Interviewer: The binder covers a surface of beta strands and adjoining loops on 7,8-dihydroneopterin aldolase from Bacteroidia.

The target sequence is: MSTITLQNMKFHAYHGCLDFEKRDGNTFLVNLIMELDTEKAEISDKLEDTLNYQEVYDVVKREMEIPSNLIEHAARRILDALIENFPQILHLNLRLSKLNPPLGGDVESVSVVMRKNY

The starting minibinder is: GRAEARAELEEAVEQLIEDVDNGDISSLKGINAFFSLAGEYVTTFDEDARDQFYDILEIDENDMEAIRDEMEVLLELLEEQ

The predicted pose of the binder on its target:
């Protein structure tokens, strides 16, 4: 069992329901905790049996480039894509944060958190 | 080793609780600091502590009192394992 974390992956993206959000975008952070099944790689001694975190980042980036109206929807798309593409993940915790959300107040961020056990 | 890593985590959790109590940490900085601990230590937790850790990550990051209270619960669970 091992863990890979990708912390504070930063994106300028266009998720949101408001017209100016869709036009101008917002800054988002994505945070992942991934617990991995290392048994296959321990037995096989093959690099392809371990997680390639560059590929994980590329999947997240791809999904963040597709706008959603709701950050919950964007987060679900990322979660589903990671599950589909990386079967060695046993537990996935995903946090998607919109920084400085347009709430009319001084709010540092709003986040959704999703997790999946296999 | 594993005992040393867990002691280091418990000290970090205690420091985060103290920082919240003193008003020294913003909601985002607090939750991000707690999130970063997961990558080093979550595989050392028993099931109860692991569930508590992930439950803390689901708390509204703007509710630092709730996060702080549940970190106390995590600390108790770590001491019991």
């Amino acid at each position: 069992m091992s863990t890979i974390t990708l912390q504070n992956m930063k994106f300028h993206a266009y998720h949101g329901c408001l017209d100016f959000e869709k036009r101008d975008g917002n800054t988002f952070l994505v945070n992942l905790i991934m617990e991995l099944d290392t048994e296959k790689a321990e037995i096989s001694d093959k690099l392809e049996d371990t997680l390639n975190y560059q590929e994980v980042y590329d999947v997240v980036k791809r999904e963040m480039e597709i706008p959603s109206n709701l950050i919950e929807h964007a987060a679900r798309r990322i979660l589903d894509a990671l599950i589909e593409n990386f079967p060695q993940i046993l537990h996935l915790n995903l946090r998607l944060s919109k920084l400085n959300p347009p709430l009319g107040g001084d709010v540092e961020s709003v986040s959704v958190v999703m997790r999946k056990n296999y | 080793g594993r005992a040393e890593a867990r002691a280091e985590l418990e000290e970090a959790v205690e420091q985060l609780i103290e920082d919240v109590d003193n008003g020294d940490i913003s909601s985002l900085k607090g939750i991000n600091a707690f999130f970063s601990l997961a990558g080093e230590y979550v595989t050392t937790f028993d099931e109860d502590a692991r569930d508590q850790f992930y439950d803390i990550l689901e708390i509204d990051e703007n509710d630092m009192e709730a996060i702080r209270d549940e970190m106390e619960v995590l600390l108790e669970l770590l001491e019991e394992q």

How do they meet?

Designer: The binder's second and third helices and nearby loops lie across the strands. Binder Phe35 and Tyr54 cover target Ile33, Arg50 pairs with target Glu35, and acidic side chains meet target Arg95 and Arg115. All structures and binding changes here are computed, not measured.

Interviewer: What comes of the binder replacements Ile31Val + Asp55Glu + Leu57Lys?

Designer: They are predicted to be very harmful, leaving no reliable placement. Originally, Asp55 pairs with target Arg115, while Ile31 grazes target Arg95 and the Leu57 backbone hydrogen-bonds to it. Lysine may bring unwelcome positive charge near that arginine.

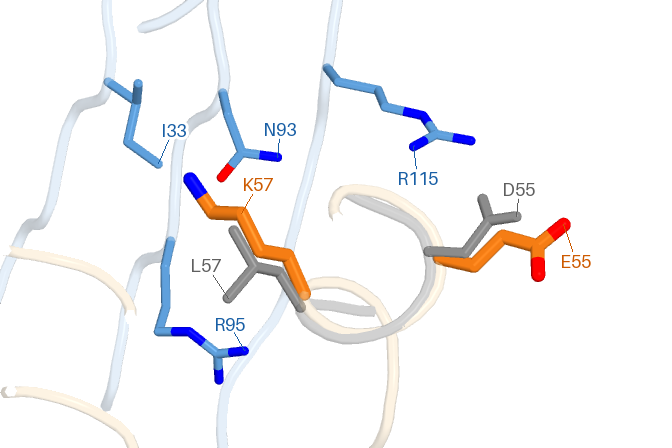
Leu57Lys and Asp55Glu on the earlier pose, with old side chains gray, new ones orange, and target residues, including Arg95 and Arg115, blue. Each close-up shows one of several predicted models, with close polar atoms joined by dashes; a bond that most other predictions lack is treated as absent in the text.

Interviewer: And Ser26Lys + Val42Gln?

Designer: This candidate also looks very harmful, and its position is uncertain. Ser26 hydrogen-bonds to target Glu108, and Val42 rests against target Thr3. Polar glutamine may suit that loop contact poorly.

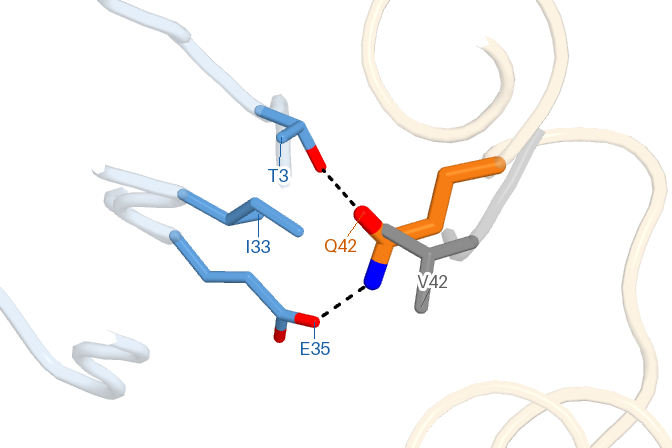
Val42Gln beside target Thr3, Ile33 and Glu35.

Interviewer: What about Ser36Met + Arg50Thr + Asn62Thr?

Designer: The prediction is strongly harmful, with no dependable arrangement. Arg50 bonds to target Glu35 and His91, and Asn62 to the backbone of target Ser109. Threonine lacks arginine's reach and charge, a plausible cause.

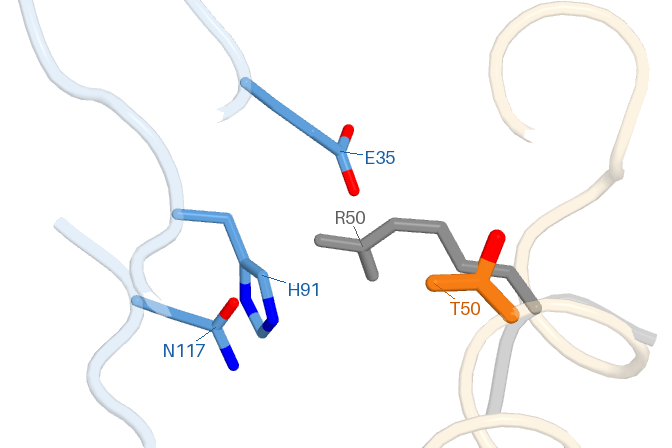
Arg50Thr on the earlier pose, near target Glu35 and His91.

Interviewer: Ser36Ala + Arg50Lys?

Designer: That pair is predicted to be harmful, and the docking is unclear. Ser36 only brushes target Gln7. Lysine keeps the charge at binder position 50 but may not reproduce arginine's hydrogen bonding.

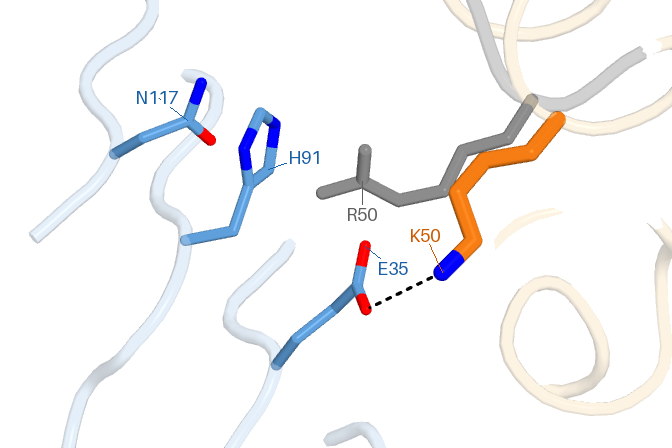
Arg50Lys near target Glu35 and His91.

Interviewer: How does Phe35Leu + Glu58Gln + Glu61Ile fare?

Designer: It comes out as very harmful, without a settled complex. Glu58 and Glu61 form salt bridges to target Arg115 and Arg95, so neutralizing both could be costly. The effect of leucine over target Ile33 cannot be separated.

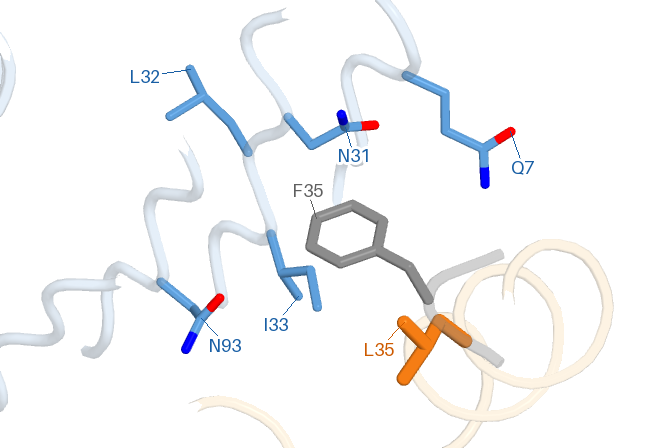
Phe35Leu on the earlier pose, by target Gln7, Asn31 and Ile33.

Interviewer: And Ser26Lys + Phe35Ile?

Designer: This is predicted to be helpful and becomes the running best. Lys26 gives up serine's hydrogen bond to target Glu108. Ile35 keeps phenylalanine's packing against target Gln7 and Ile33, but not Asn31 and Leu32. Binder Ser27 and Thr43 gain packing with target Glu108 and Glu35, while Tyr54 leaves target Ile33. A smaller hydrophobic side chain may let the binder reseat, though neither replacement earns sole credit.

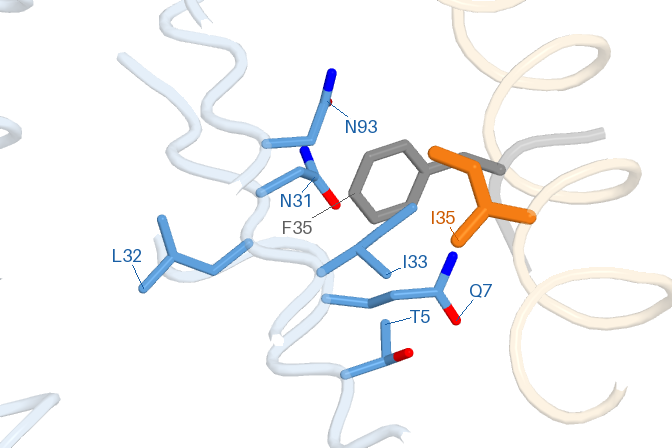
Phe35Ile by target Gln7, Asn31 and Ile33.

Interviewer: From there, Ser27Pro + Ser36Ala + Glu58Ala?

Designer: The expected effect is harmful. The serines' hydrogen bonds to target Glu108 and Gln7 disappear, as does the salt bridge to target Arg115, and Ala58 scarcely reaches target Val113. Binder Asn32 and Ile35 also lose contacts with target Gln7, so the cost may be shared.

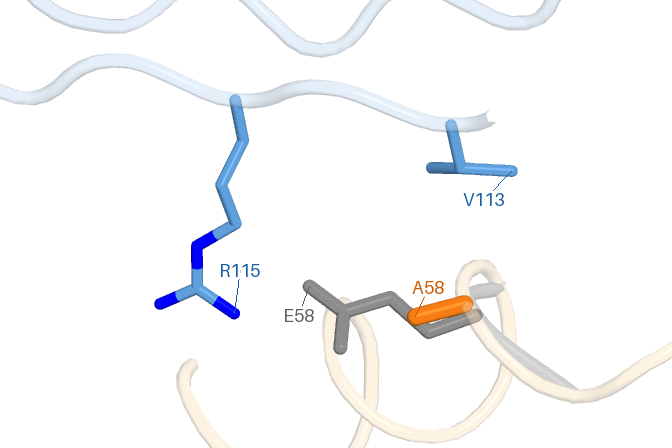
Glu58Ala beside target Val113 and Arg115.

Interviewer: Ile35Asp + Arg50Glu + Asn62Glu?

Designer: Severely harmful, by prediction, and the binder cannot be placed with confidence. Aspartate puts charge where isoleucine covers hydrophobic target Ile33, and Glu50 would probably repel target Glu35, arginine's former partner.

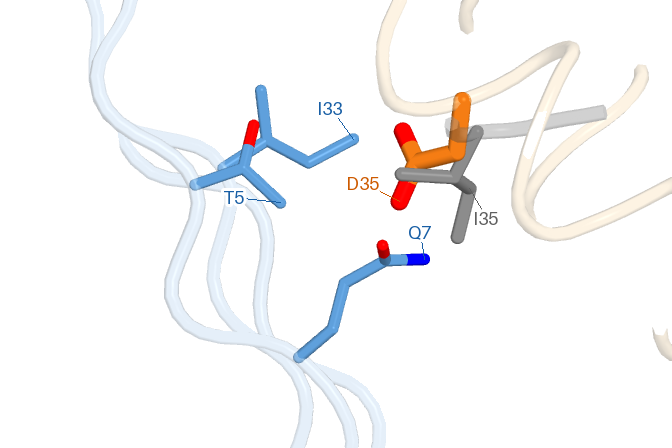
Ile35Asp on the earlier pose, near target Thr5, Gln7 and Ile33.

Interviewer: What about Gly30Leu + Phe34Leu + Ser36Ala?

Designer: It is predicted to be very helpful, and this candidate becomes the running best. Positions 30 and 34 have no lasting target contact before or after, and Ala36 loses the hydrogen bond to target Gln7, so their own contacts don't explain the gain. Leucine and alanine favor helices and may steady the second one. Nearby, the backbones of binder Ser27 and Leu28 now hydrogen-bond to target Glu108, and Lys26 replaces Ser27 in packing against it. Binder Phe53 loses contact with target Ile33.

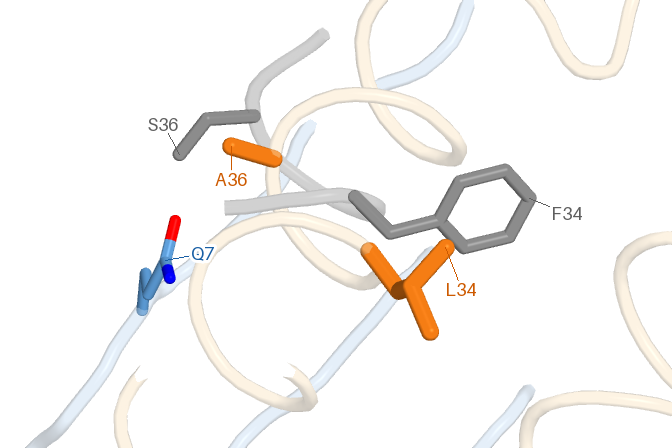
Ser36Ala and Phe34Leu with target Gln7.

Interviewer: On that background, Arg50Val + Glu58Met?

Designer: The computed effect is very harmful. Valine loses arginine's bonds to target Glu35 and His91. Methionine still lies against target Val113 but cannot form the salt bridge to Arg115, suggesting that packing alone is a poor substitute. Binder Asn32 also loses its bond to target Asn8.

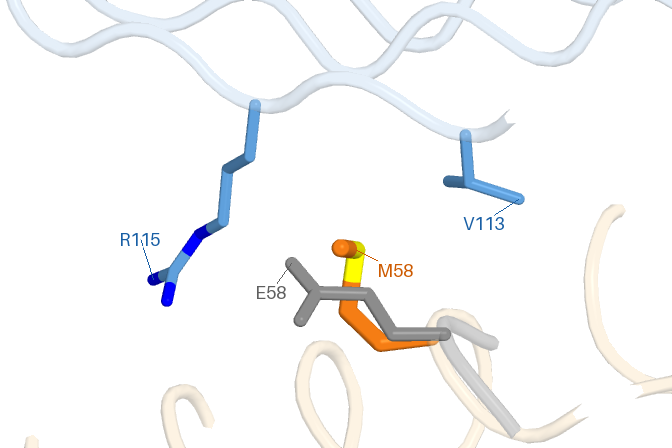
Glu58Met beside target Val113 and Arg115.

Interviewer: Thr43Asn + Tyr54Arg + Glu58Asp?

Designer: Together they look highly harmful, with the docking unresolved. Thr43 touches target Met1 and Glu35, while Tyr54 lies against target Ile33, Asn93 and Arg115 and hydrogen-bonds to Glu35. Arginine there may repel target Arg115, and the shorter Asp58 may not reach it.

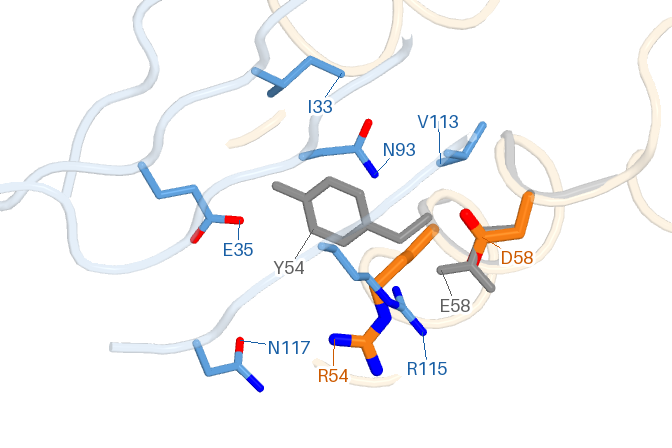
Tyr54Arg and Glu58Asp on the earlier pose, near target Ile33, Glu35 and Arg115.

Interviewer: And Ile31Met + Tyr54Ser + Glu61Asp?

Designer: These are predicted to be very harmful, and no trustworthy fit emerges. Serine lacks tyrosine's broad ring. Ile31 and Glu61 both meet target Arg95, and shortening the glutamate could also break its hydrogen bonds to target Ser109 and Ser111.

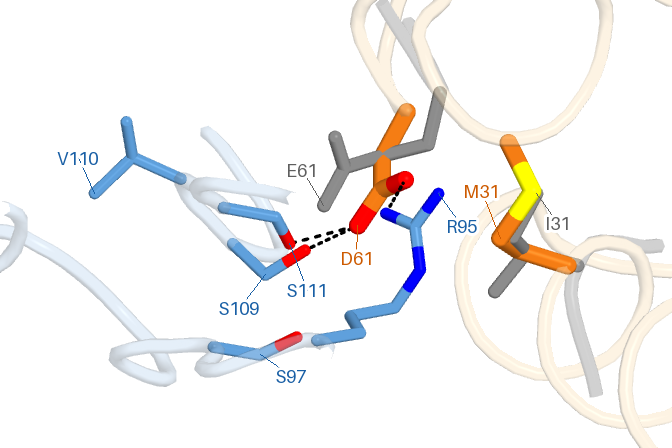
Glu61Asp and Ile31Met by target Arg95, Ser109 and Ser111.

Interviewer: How about Asp55Asn + Leu57Lys + Glu58Arg?

Designer: Strongly harmful is the prediction, with the placement in doubt. The acidic partners of target Arg115 vanish, and positive charges arrive near it and target Arg95, probably turning attraction into repulsion.

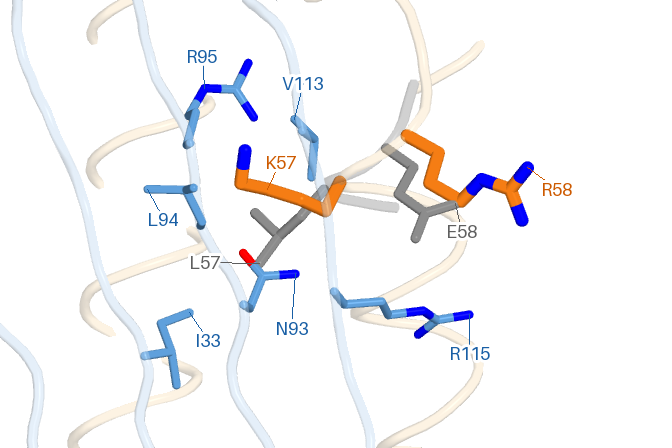
Leu57Lys and Glu58Arg on the earlier pose, near target Arg95 and Arg115.

Interviewer: Glu58Tyr + Glu61Lys?

Designer: This pair is expected to be very harmful and yields no clear binding mode. Neither side chain can replace the glutamates' salt bridges, and lysine may repel target Arg95.

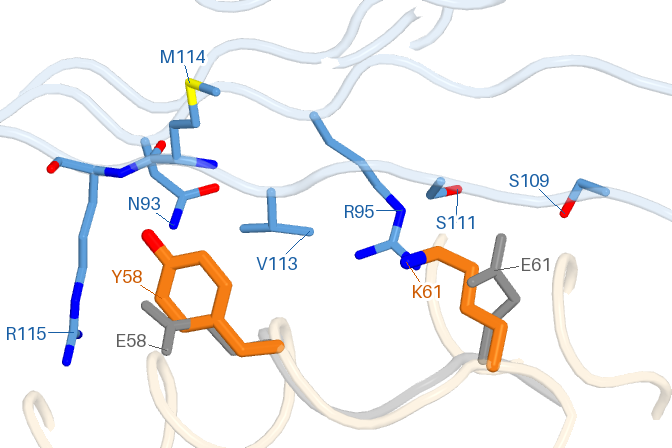
Glu61Lys and Glu58Tyr on the earlier pose, near target Arg95 and Arg115.

Interviewer: What does Leu57Gln + Glu61Tyr do?

Designer: It is modelled as very harmful, with uncertain geometry. Leu57 bonds to target Arg95 through its backbone, which glutamine could in principle also do. Losing the charge of binder Glu61 is the readier explanation, though it isn't isolated.

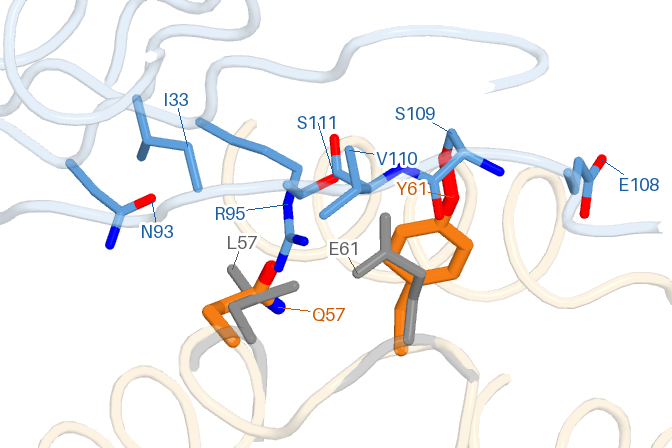
Glu61Tyr and Leu57Gln near target Arg95, Ser109 and Ser111.

Interviewer: Ile31Tyr + Ile59Trp?

Designer: The prediction is again very harmful, without a convincing complex. Ile31 leans on target Arg95, and Ile59 only skims it. Large aromatic rings may crowd that region or disturb the binder's fold.

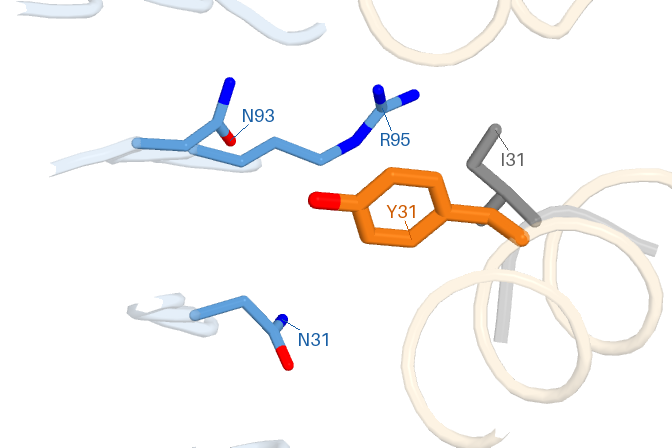
Ile31Tyr by target Asn31, Asn93 and Arg95.

Interviewer: And Arg50Lys + Ile59Tyr?

Designer: It is predicted to be harmful. Lys50 keeps the salt bridge to target Glu35 and packs against it, but loses the hydrogen bond to target His91. Tyr59 loses isoleucine's faint contact with target Arg95. Both candidates with Lys50 fall behind, hinting that arginine offers more than charge.

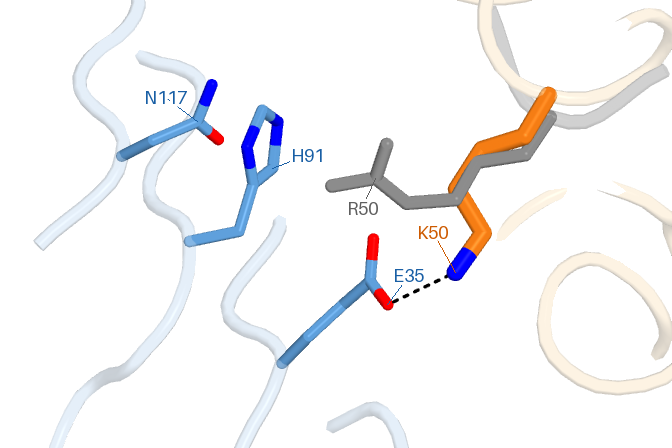
Arg50Lys beside target Glu35, His91 and Asn117.

Interviewer: Which design is best overall?

Designer: The one carrying Ser26Lys + Gly30Leu + Phe34Leu + Phe35Ile + Ser36Ala. It is predicted to bind far better than the start, with a confidently modelled interface.

Its sequence is: GRAEARAELEEAVEQLIEDVDNGDIKSLKLINALIALAGEYVTTFDEDARDQFYDILEIDENDMEAIRDEMEVLLELLEEQ

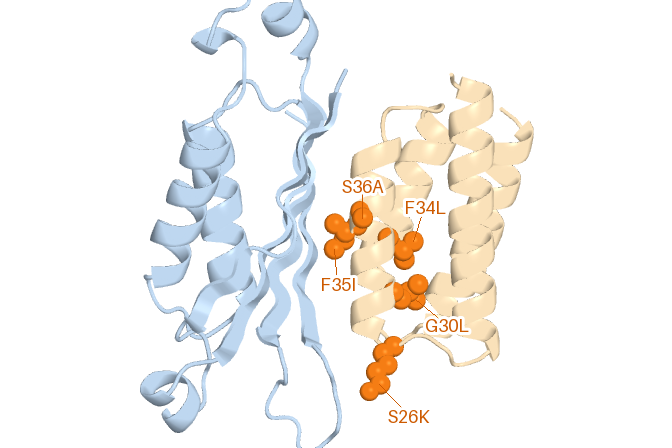
The final complex, with the target pale blue, the binder pale orange and the changed side chains as orange spheres.

Interviewer: What does this target want from a binder?

Designer: The predictions favor matched charges around a hydrophobic patch. Binder Asp55 and Glu58 pair with target Arg115, Glu61 with target Arg95, and Arg50 with target Glu35 while also reaching His91. Over target Ile33, they favor compact, hydrophobic Ile35 and aromatic Tyr54. In the binder's second helix, they favor Leu30, Leu34 and Ala36 as a set, with the backbone at positions 27 and 28 bonding to target Glu108.

Because the replacements come in groups, each position's preference remains an inference. Still, the predictions argue against neutralizing, reversing or shortening the interface glutamates, replacing binder Arg50 or Tyr54, putting charge at binder positions 35 or 57, and placing bulky rings at 31 and 59.